# Reading a Nanobody Interface, One Mutation at a Time

The target is a DUF3055 domain-containing protein from the bacterium Sulfoacidibacillus; the sequence shown may be one domain of it. The name marks a domain of unknown function.

Target sequence: MENLDLLYDETEQCPVRYVGFIGLHSHFDLAIVSTSHFYAKKMVISTQTGKMALLSAQEAEDVAYLSSVFAITADEAEELSAFLCANL

The site combines three surfaces. A helix offers Glu78, Glu79, Ala82, Phe83, Ala86 and Asn87. Strands offer Arg17, Val19, Gly20, Phe21 and Ile22. A loop adds Gly23, Leu24 and His25. So there is a greasy center, with acidic residues on one side.

The binder is a nanobody, a single antibody domain that reaches its target mainly through three loops: CDR1, CDR2 and CDR3. Its residues are numbered sequentially along the chain.

Starting binder sequence: EVQLVESGGGLVQTGGSLRLSCTASGSISDLFIMGWYRQVPGTQYELVAGIISNGYTYYEDSVKGRFTISRDNAKNTLYLQMNSLKPEDTGMYYCAGLSSTTIKYSWGQGTQVTVSS

Here is the predicted structure of the unmutated complex.
């Protein structure tokens, strides 16, 4: 899709933070990739489901967006948003 | 690590009220999820009420309308106001908080709530 553009071939060594937590209603296992490839965004991967998103700080506040891209309930997305806002 | 201490439990009659407090040894601003859990001997812990840093609250269905969770960051204290108490609310009540930086739960030692018929 966006990667259909083969005009680049880059390798990056970057930090990956693995974090798992159990919230009030949720269980998240995440990989957070601090990459420079996607300006002002971090890659957030649910290692449970394989769903992922490239998230800005603004998108981390957007509960409806998080609910959609991670296929989680609104209550679960509230918890994920609170975590991401403190950690992106 | 923040230490949590519960207080305010006791013996009350059905229909009575109690206010539980959970006081932290330090700032609770890092605890992005906090909650009250209860356990009746021989059962699993159950979430009674929770609050997240953005202000959203959760209640177990059996306590909705009767219990209110709140937190006061200035006093480093989490509260549970329990109204219209029933015998099935009897149990040990624990305060817990999840750190956003360490991703570890802190748990209190619990406070006993006993509701007599």
């Amino acid at each position: 899709m966006e990667n259909l553009d083969l005009l680049y071939d880059e390798t990056e060594q970057c930090p990956v933070r693995y974090v798992g937590f159990i919230g009030l209603h949720s269980h998240f296992d995440l990989a957070i990739v601090s990459t420079s490839h996607f300006y002002a965004k971090k890659m957030v991967i649910s290692t449970q489901t394989g769903k992922m998103a490239l998230l800005s700080a603004q998108e981390a506040e957007d509960v409806a967006y998080l609910s959609s891209v991670f296929a989680i309930t609104a209550d679960e997305a509230e918890e994920l948003s609170a975590f991401l806002c403190a950690n992106l | 690590e923040v230490q949590l201490v519960e207080s305010g439990g006791g013996l009350v009659q059905t229909g009575g009220s109690l206010r539980l407090s959970c006081t932290a040894s330090g700032s609770i601003s890092d605890l992005f999820i906090m909650g009250w859990y209860r356990q009746v001997p021989g059962t699993q812990y159950e979430l009674v009420a929770g609050i997240i840093s953005n202000g959203y609250t959760y209640y177990e269905d059996s306590v909705k309308g009767r219990f209110t969770i709140s937190r006061d960051n200035a006093k480093n204290t989490l509260y549970l106001q329990m109204n219209s108490l029933k015998p099935e609310d009897t149990g040990m009540y624990y305060c817990a908080g999840l750190s956003s930086t360490t991703i570890k739960y802190s748990w209190g030692q619990g406070t006993q709530v006993t509701v007599s018929s």

The structures here are computed, and so are the effects on binding, which no experiment has yet tested. Each step is compared with the running best, which changes only when a step is predicted to improve on it.

## CDR2 meets the acidic helix

Q: Which direction does binding move with Y56K?

A: Upward, by prediction, and the mutation is carried forward. Binder residue 56 sits in CDR2, where Tyr56 lies against the target's Glu78. Lys56 keeps that same neighbor. A likely reason is charge: lysine is positive and glutamate negative, an attraction that tyrosine cannot offer.

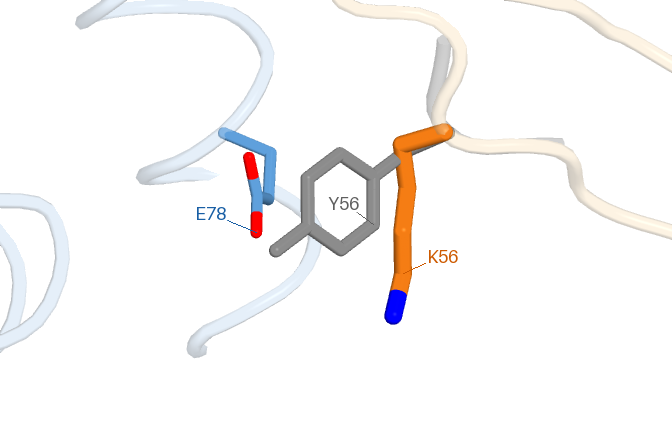
Close-up of Y56K, with the old side chain in gray, the new one in orange and the target's Glu78 in blue. In every panel, a dashed line is a polar contact in that particular model; some don't hold up in repeat predictions, and the text doesn't count them.

Q: Thinking about I52L for the binder. Worth it?

A: Not for binding; no real change is expected, and the running best stays as it is. Also in CDR2, Ile52 rests on the target's Glu78 and Glu79, and Leu52 does the same. The two side chains are equally greasy and similar in size, which probably explains the flat result. Elsewhere, binder Ile33 gains contact with the target's Gly23, while binder Tyr105 loses its packing against Ile22.

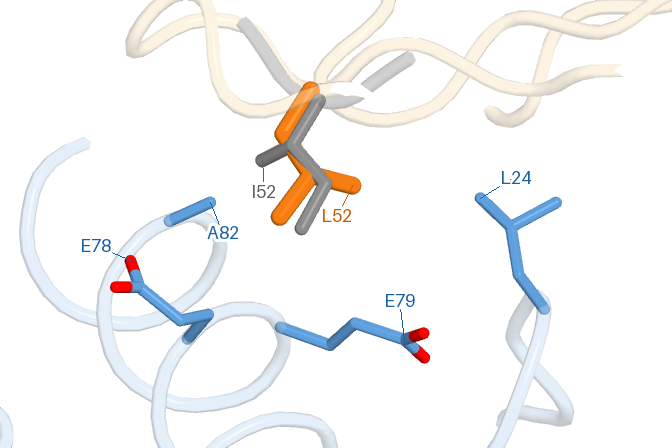
Close-up of I52L, with the target's Leu24, Glu78, Glu79 and Ala82.

## CDR3 at the strand edge

Q: True or false: relative to the running best, Y105S would favor binding to the target.

A: False; it is predicted to disfavor binding, so Tyr105 stays. This CDR3 residue uses its side chain to hydrogen-bond to the backbone of the target's Ile22, and it also packs against that residue. Ser105 makes no steady contact at all. Serine is probably too small to replace what the large aromatic ring provides.

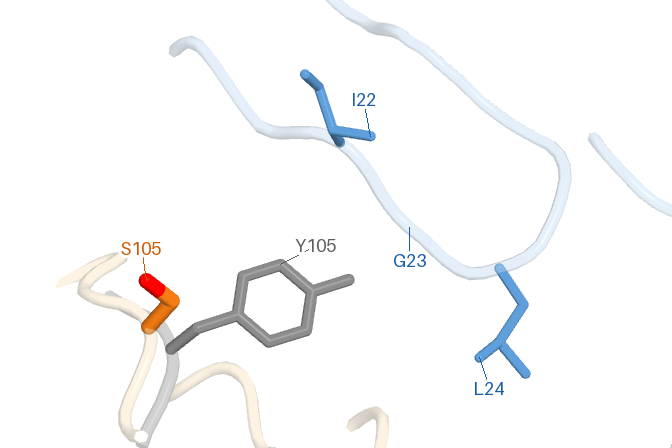
Close-up of Y105S, with the target's Ile22, Gly23 and Leu24.

## CDR2 and CDR1 under a change of charge

Q: State how the paired I52R and Y58R substitutions alter the interaction between the binder and the target.

A: The interaction is predicted to be greatly diminished, and neither mutation is kept. Before the change, Ile52 covers the target's Glu78 and Glu79, while Tyr58, another CDR2 residue, lies against Leu24, His25 and Asp75. With both arginines in place, the model no longer settles on a reliable arrangement. Opposite charges are available nearby, so attraction alone evidently does not rescue the pair; two long, charged side chains may simply suit these packed positions poorly. The step cannot say which arginine does more harm.

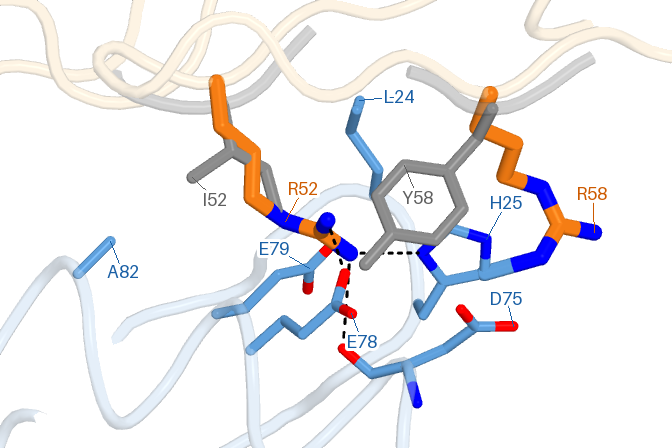
Close-up of I52R and Y58R, with the target's Leu24, His25, Asp75, Glu78, Glu79 and Ala82.

Q: Does the F32D variant represent an improvement in binding to the target?

A: No, a large regression is predicted, and Phe32 remains. This CDR1 residue presses its ring against the target's Phe21, Ala82 and Phe83, all of them greasy. With Asp32 the predicted complex loses its definition. A small, negatively charged side chain is likely a poor partner for such a surface.

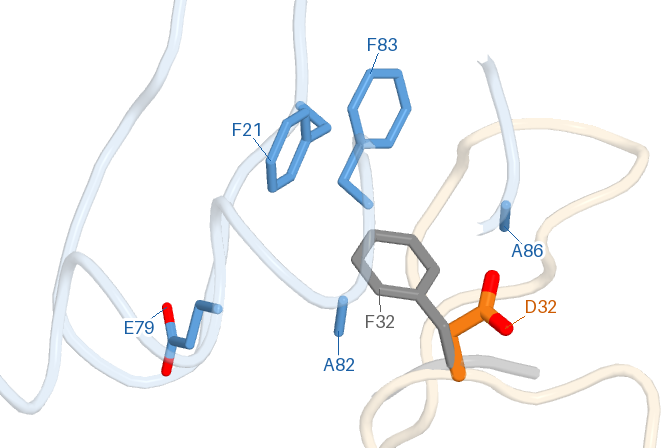
Close-up of F32D, with the target's Phe21, Glu79, Ala82, Phe83 and Ala86.

## Position 58 and its neighbors

Q: Which direction does binding move with Y58K?

A: Downward, by prediction, so Tyr58 stays in the running best. Tyr58 touches the target's Leu24, His25 and Asp75. Lys58 hydrogen-bonds through its side chain to the backbone of Leu24 and still rests on His25, but the contact with Asp75 is gone. The new hydrogen bond apparently does not make up for losing the aromatic ring.

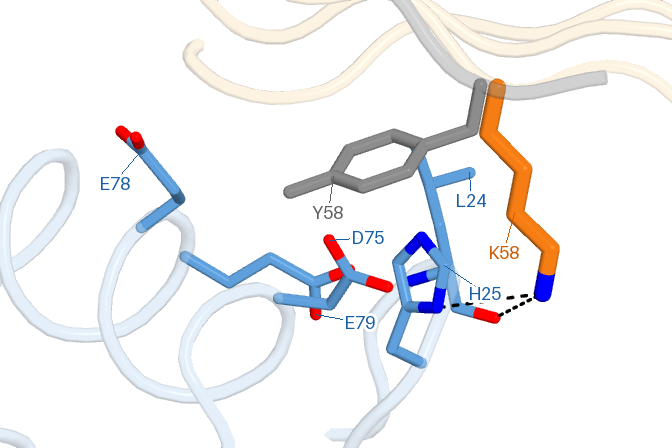
Close-up of Y58K, with the target's Leu24, His25, Asp75, Glu78 and Glu79.

Q: Thinking about Y58L together with T101L for the binder. Worth it?

A: Probably not; binding is predicted to fall, and both mutations are dropped. Leu58 holds on to the target's Leu24 and His25 but, like lysine, misses Asp75. In CDR3, residue 101 makes only marginal contact with the target's Arg17 before and after. The visible loss is therefore at 58, where leucine is greasy but not aromatic, though the pairing leaves some doubt.

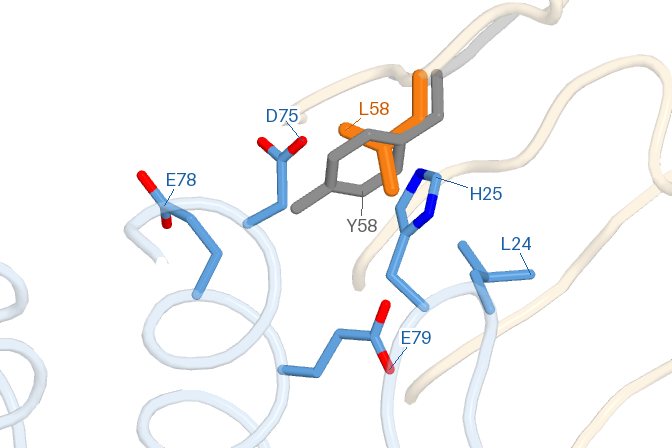
Close-up of Y58L, with the target's Leu24, His25, Asp75, Glu78 and Glu79.

Q: True or false: relative to the running best, I33V combined with Y58K would favor binding to the target.

A: False; the pair is predicted to disfavor binding strongly, and the running best is unchanged. In CDR1, Ile33 touches the target's Leu24 and Glu79, whereas the smaller Val33 reaches only Leu24. Lys58 again bonds to the backbone of Leu24 and lies near His25. Against this same running best, Y58K alone is a plain loss, so the deeper fall suggests that trimming Ile33 adds harm of its own.

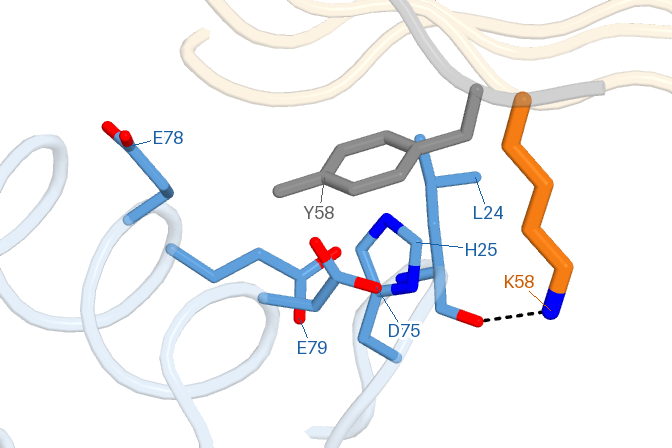
Close-up of Y58K from this pair, with the target's Leu24, His25, Asp75, Glu78 and Glu79.

## CDR3 over the greasy center

Q: State how the S100A and I103V substitutions, made together, alter the interaction between the binder and the target.

A: The interaction is predicted to be enhanced, and both mutations join the running best. Residue 100 hydrogen-bonds to the target's Asn87 through its own backbone, so Ala100 keeps the bond that Ser100 made. Val103 still rests on Val19 and Phe21 but loses the touch on Phe83 that Ile103 had. These contacts do not explain the gain, and the step cannot divide the credit.

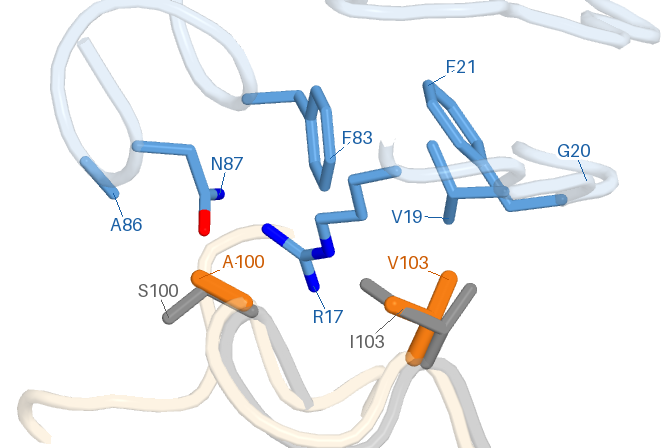
Close-up of S100A and I103V, with the target's Arg17, Val19, Gly20, Phe21, Phe83, Ala86 and Asn87.

Q: Does the variant carrying I52L and Y105W represent an improvement in binding to the target?

A: Yes, an improvement is predicted, and both mutations are carried forward. Leu52 touches Glu78 and Glu79 just as Ile52 did. Trp105 keeps the side-chain hydrogen bond to the backbone of the target's Ile22 and now packs against Gly23 instead of Ile22. I52L was flat when tried alone in an earlier background, so the larger aromatic at 105 is the likelier source of the gain, though not a proven one.

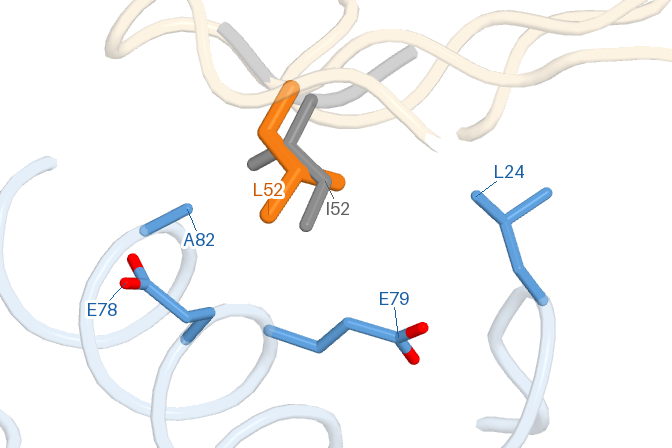
Close-up of I52L from this pair, with the target's Leu24, Glu78, Glu79 and Ala82.

## CDR1 against the helix

Q: Which direction does binding move with F32I plus T101G?

A: Downward, by prediction, so Phe32 and Thr101 both stay. Ile32 still lies on the target's Ala82 and Phe83 but gives up Phe21, and the binder's Leu98 loses Phe21 as well. Gly101 keeps the backbone hydrogen bond to Arg17. The visible losses thus point to position 32, where isoleucine is greasy but lacks phenylalanine's flat ring; T101G may still contribute.

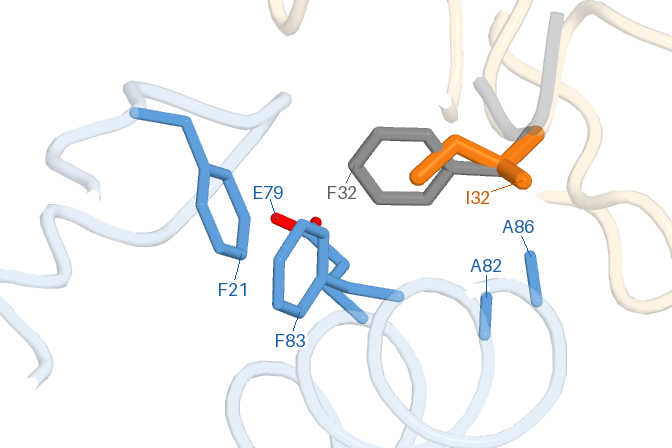
Close-up of F32I, with the target's Phe21, Glu79, Ala82, Phe83 and Ala86.

Q: Thinking about I33P for the binder. Worth it?

A: Probably not; binding is predicted to fall sharply, and Ile33 is retained. It bridges the target's Leu24 and Glu79, while the Pro33 variant yields no placement that can be trusted. Proline is unusually rigid, which may not suit this part of CDR1.

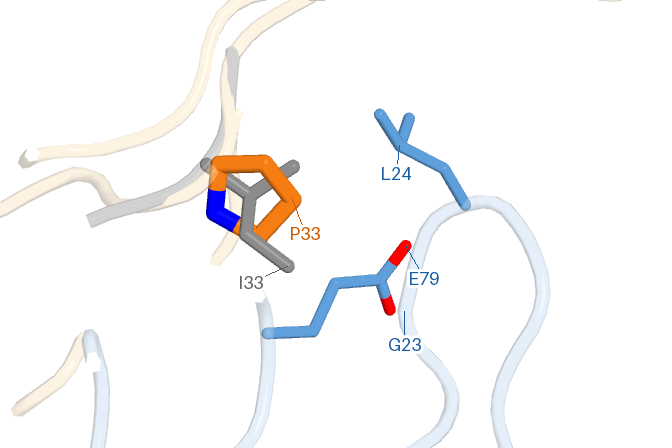
Close-up of I33P, the variant laid onto the earlier design's pose, with the target's Gly23, Leu24 and Glu79.

Q: True or false: relative to the running best, I33A with S53P would favor binding to the target.

A: False; the pair is predicted to disfavor binding, and it is set aside. Ala33 keeps the target's Leu24 but no longer meets Glu79. Meanwhile Pro53, in CDR2, settles on Ala82, which Ser53 only grazed, and binder Trp105 gains Leu24. Those additions do not offset the overall loss, and alanine's small size is a plausible cause.

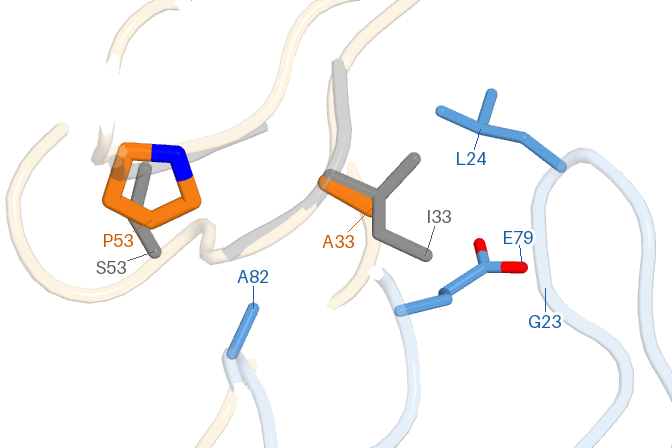
Close-up of I33A and S53P, with the target's Gly23, Leu24, Glu79 and Ala82.

## CDR3 and CDR2 in close quarters

Q: State how the L98I and A100L substitutions, made together, alter the interaction between the binder and the target.

A: The interaction is predicted to be diminished, so Leu98 and Ala100 stay. Ile98 keeps its contact with the target's Phe21. Leu100 picks up Phe83 and Ala86, yet the backbone hydrogen bond to Asn87 disappears, as does the one from binder Thr101 to Arg17. Leucine's extra bulk may cost more in polar contacts than it earns in greasy ones, though the pair is not separated.

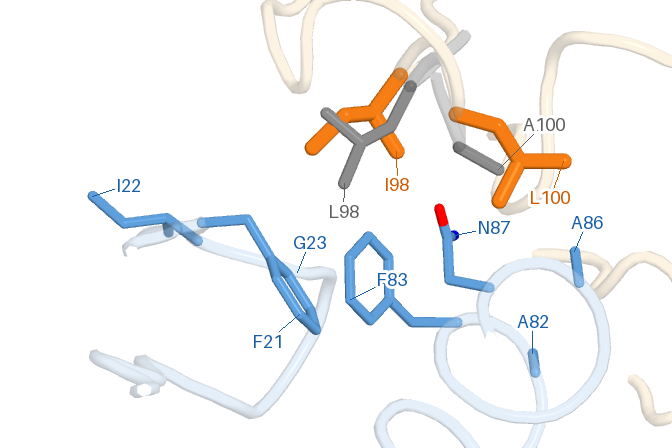
Close-up of L98I and A100L, with the target's Phe21, Ile22, Gly23, Ala82, Phe83, Ala86 and Asn87.

Q: Does the variant with G50Y and L52D represent an improvement in binding to the target?

A: No, a large regression is predicted, and neither mutation is kept. In CDR2, Gly50 has only a slight contact with the target's Leu24, while Leu52 covers Glu78 and Glu79. The altered complex cannot be modeled with confidence. Asp52 would bring negative charge toward two glutamates, and Tyr50 adds considerable bulk; either could be responsible.

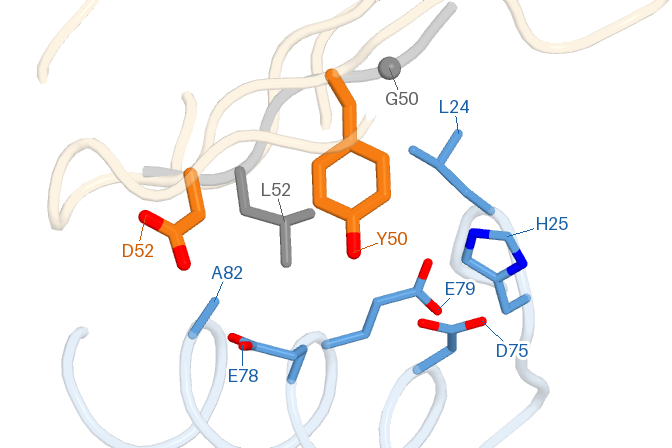
Close-up of G50Y and L52D, with the target's Leu24, His25, Asp75, Glu78, Glu79 and Ala82.

Q: Which direction does binding move with I51L plus L98V?

A: Downward, by prediction, and the running best holds. Val98 loses the target's Phe21 and keeps only a faint contact with Ile22. Ile51, in CDR2, had a marginal contact with Leu24 that Leu51 does not keep, while binder Ile33 gains Gly23. The clearer loss is at 98, where valine is probably too short, but I51L is not cleared.

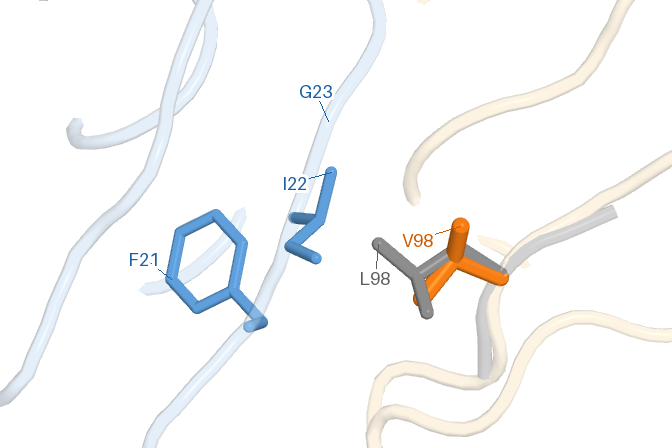
Close-up of L98V, with the target's Phe21, Ile22 and Gly23.

Q: Thinking about G50F for the binder. Worth it?

A: Probably not; binding is predicted to fall by a large margin, and Gly50 stays. Phe50 actually gains packing against the target's Leu24, so the listed contacts do not explain the result. Crowding is a reasonable guess, since glycine has no side chain and phenylalanine a large one.

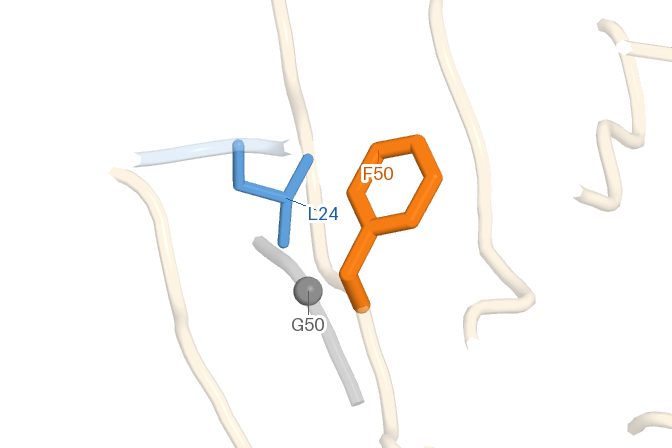
Close-up of G50F, with the target's Leu24.

## The whole interface

The overall best is the design from the I52L and Y105W step. It carries Y56K, I52L, S100A, I103V and Y105W, and is predicted to bind far better than the starting binder.

Final binder sequence: EVQLVESGGGLVQTGGSLRLSCTASGSISDLFIMGWYRQVPGTQYELVAGILSNGKTYYEDSVKGRFTISRDNAKNTLYLQMNSLKPEDTGMYYCAGLSATTVKWSWGQGTQVTVSS

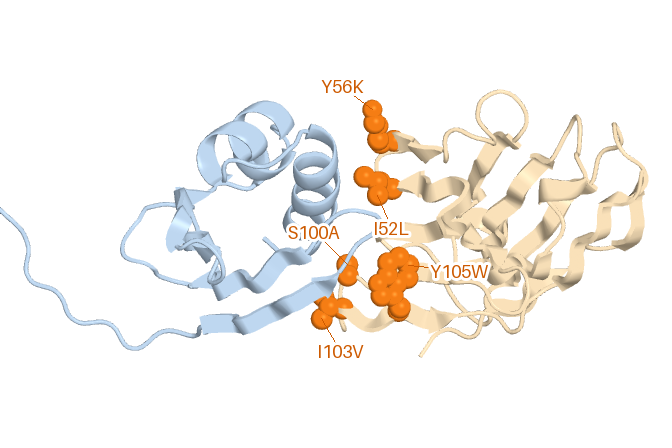
The whole final complex, with the target in pale blue, the binder in pale orange and the side chains that differ from the start shown as orange spheres.

## What this target wants from a binder

The predictions favor a greasy, partly aromatic core with polar contacts around it. In CDR1, position 32 wants phenylalanine against the target's Phe21, Ala82 and Phe83: aspartate fails badly, and isoleucine does worse in a paired test. Position 33 wants isoleucine, reaching both Leu24 and Glu79; proline fails alone, and valine and alanine both appear in losing pairs.

In CDR2, position 56 favors lysine beside Glu78. That does not make positive charge welcome everywhere, because position 52 seems to want leucine or isoleucine, and arginine and aspartate there each belong to pairs that collapse. Position 58 favors tyrosine over lysine, and probably over leucine. Position 50 is best left as glycine, since large aromatics are predicted to be very costly there.

In CDR3, position 105 wants a large aromatic that can also hydrogen-bond to the backbone of Ile22. Tyrosine serves, serine does not, and tryptophan is probably better still. Leucine at 98 looks preferable to valine or isoleucine, though both were tested only in pairs. Alanine at 100 and valine at 103 are favored together, with their separate shares unknown, and the backbone hydrogen bonds from 100 to Asn87 and from 101 to Arg17 look worth protecting.

The broader lesson is that a new contact is not automatically a gain. Several losing steps add one, so weigh what a mutation gives up as carefully as what it brings.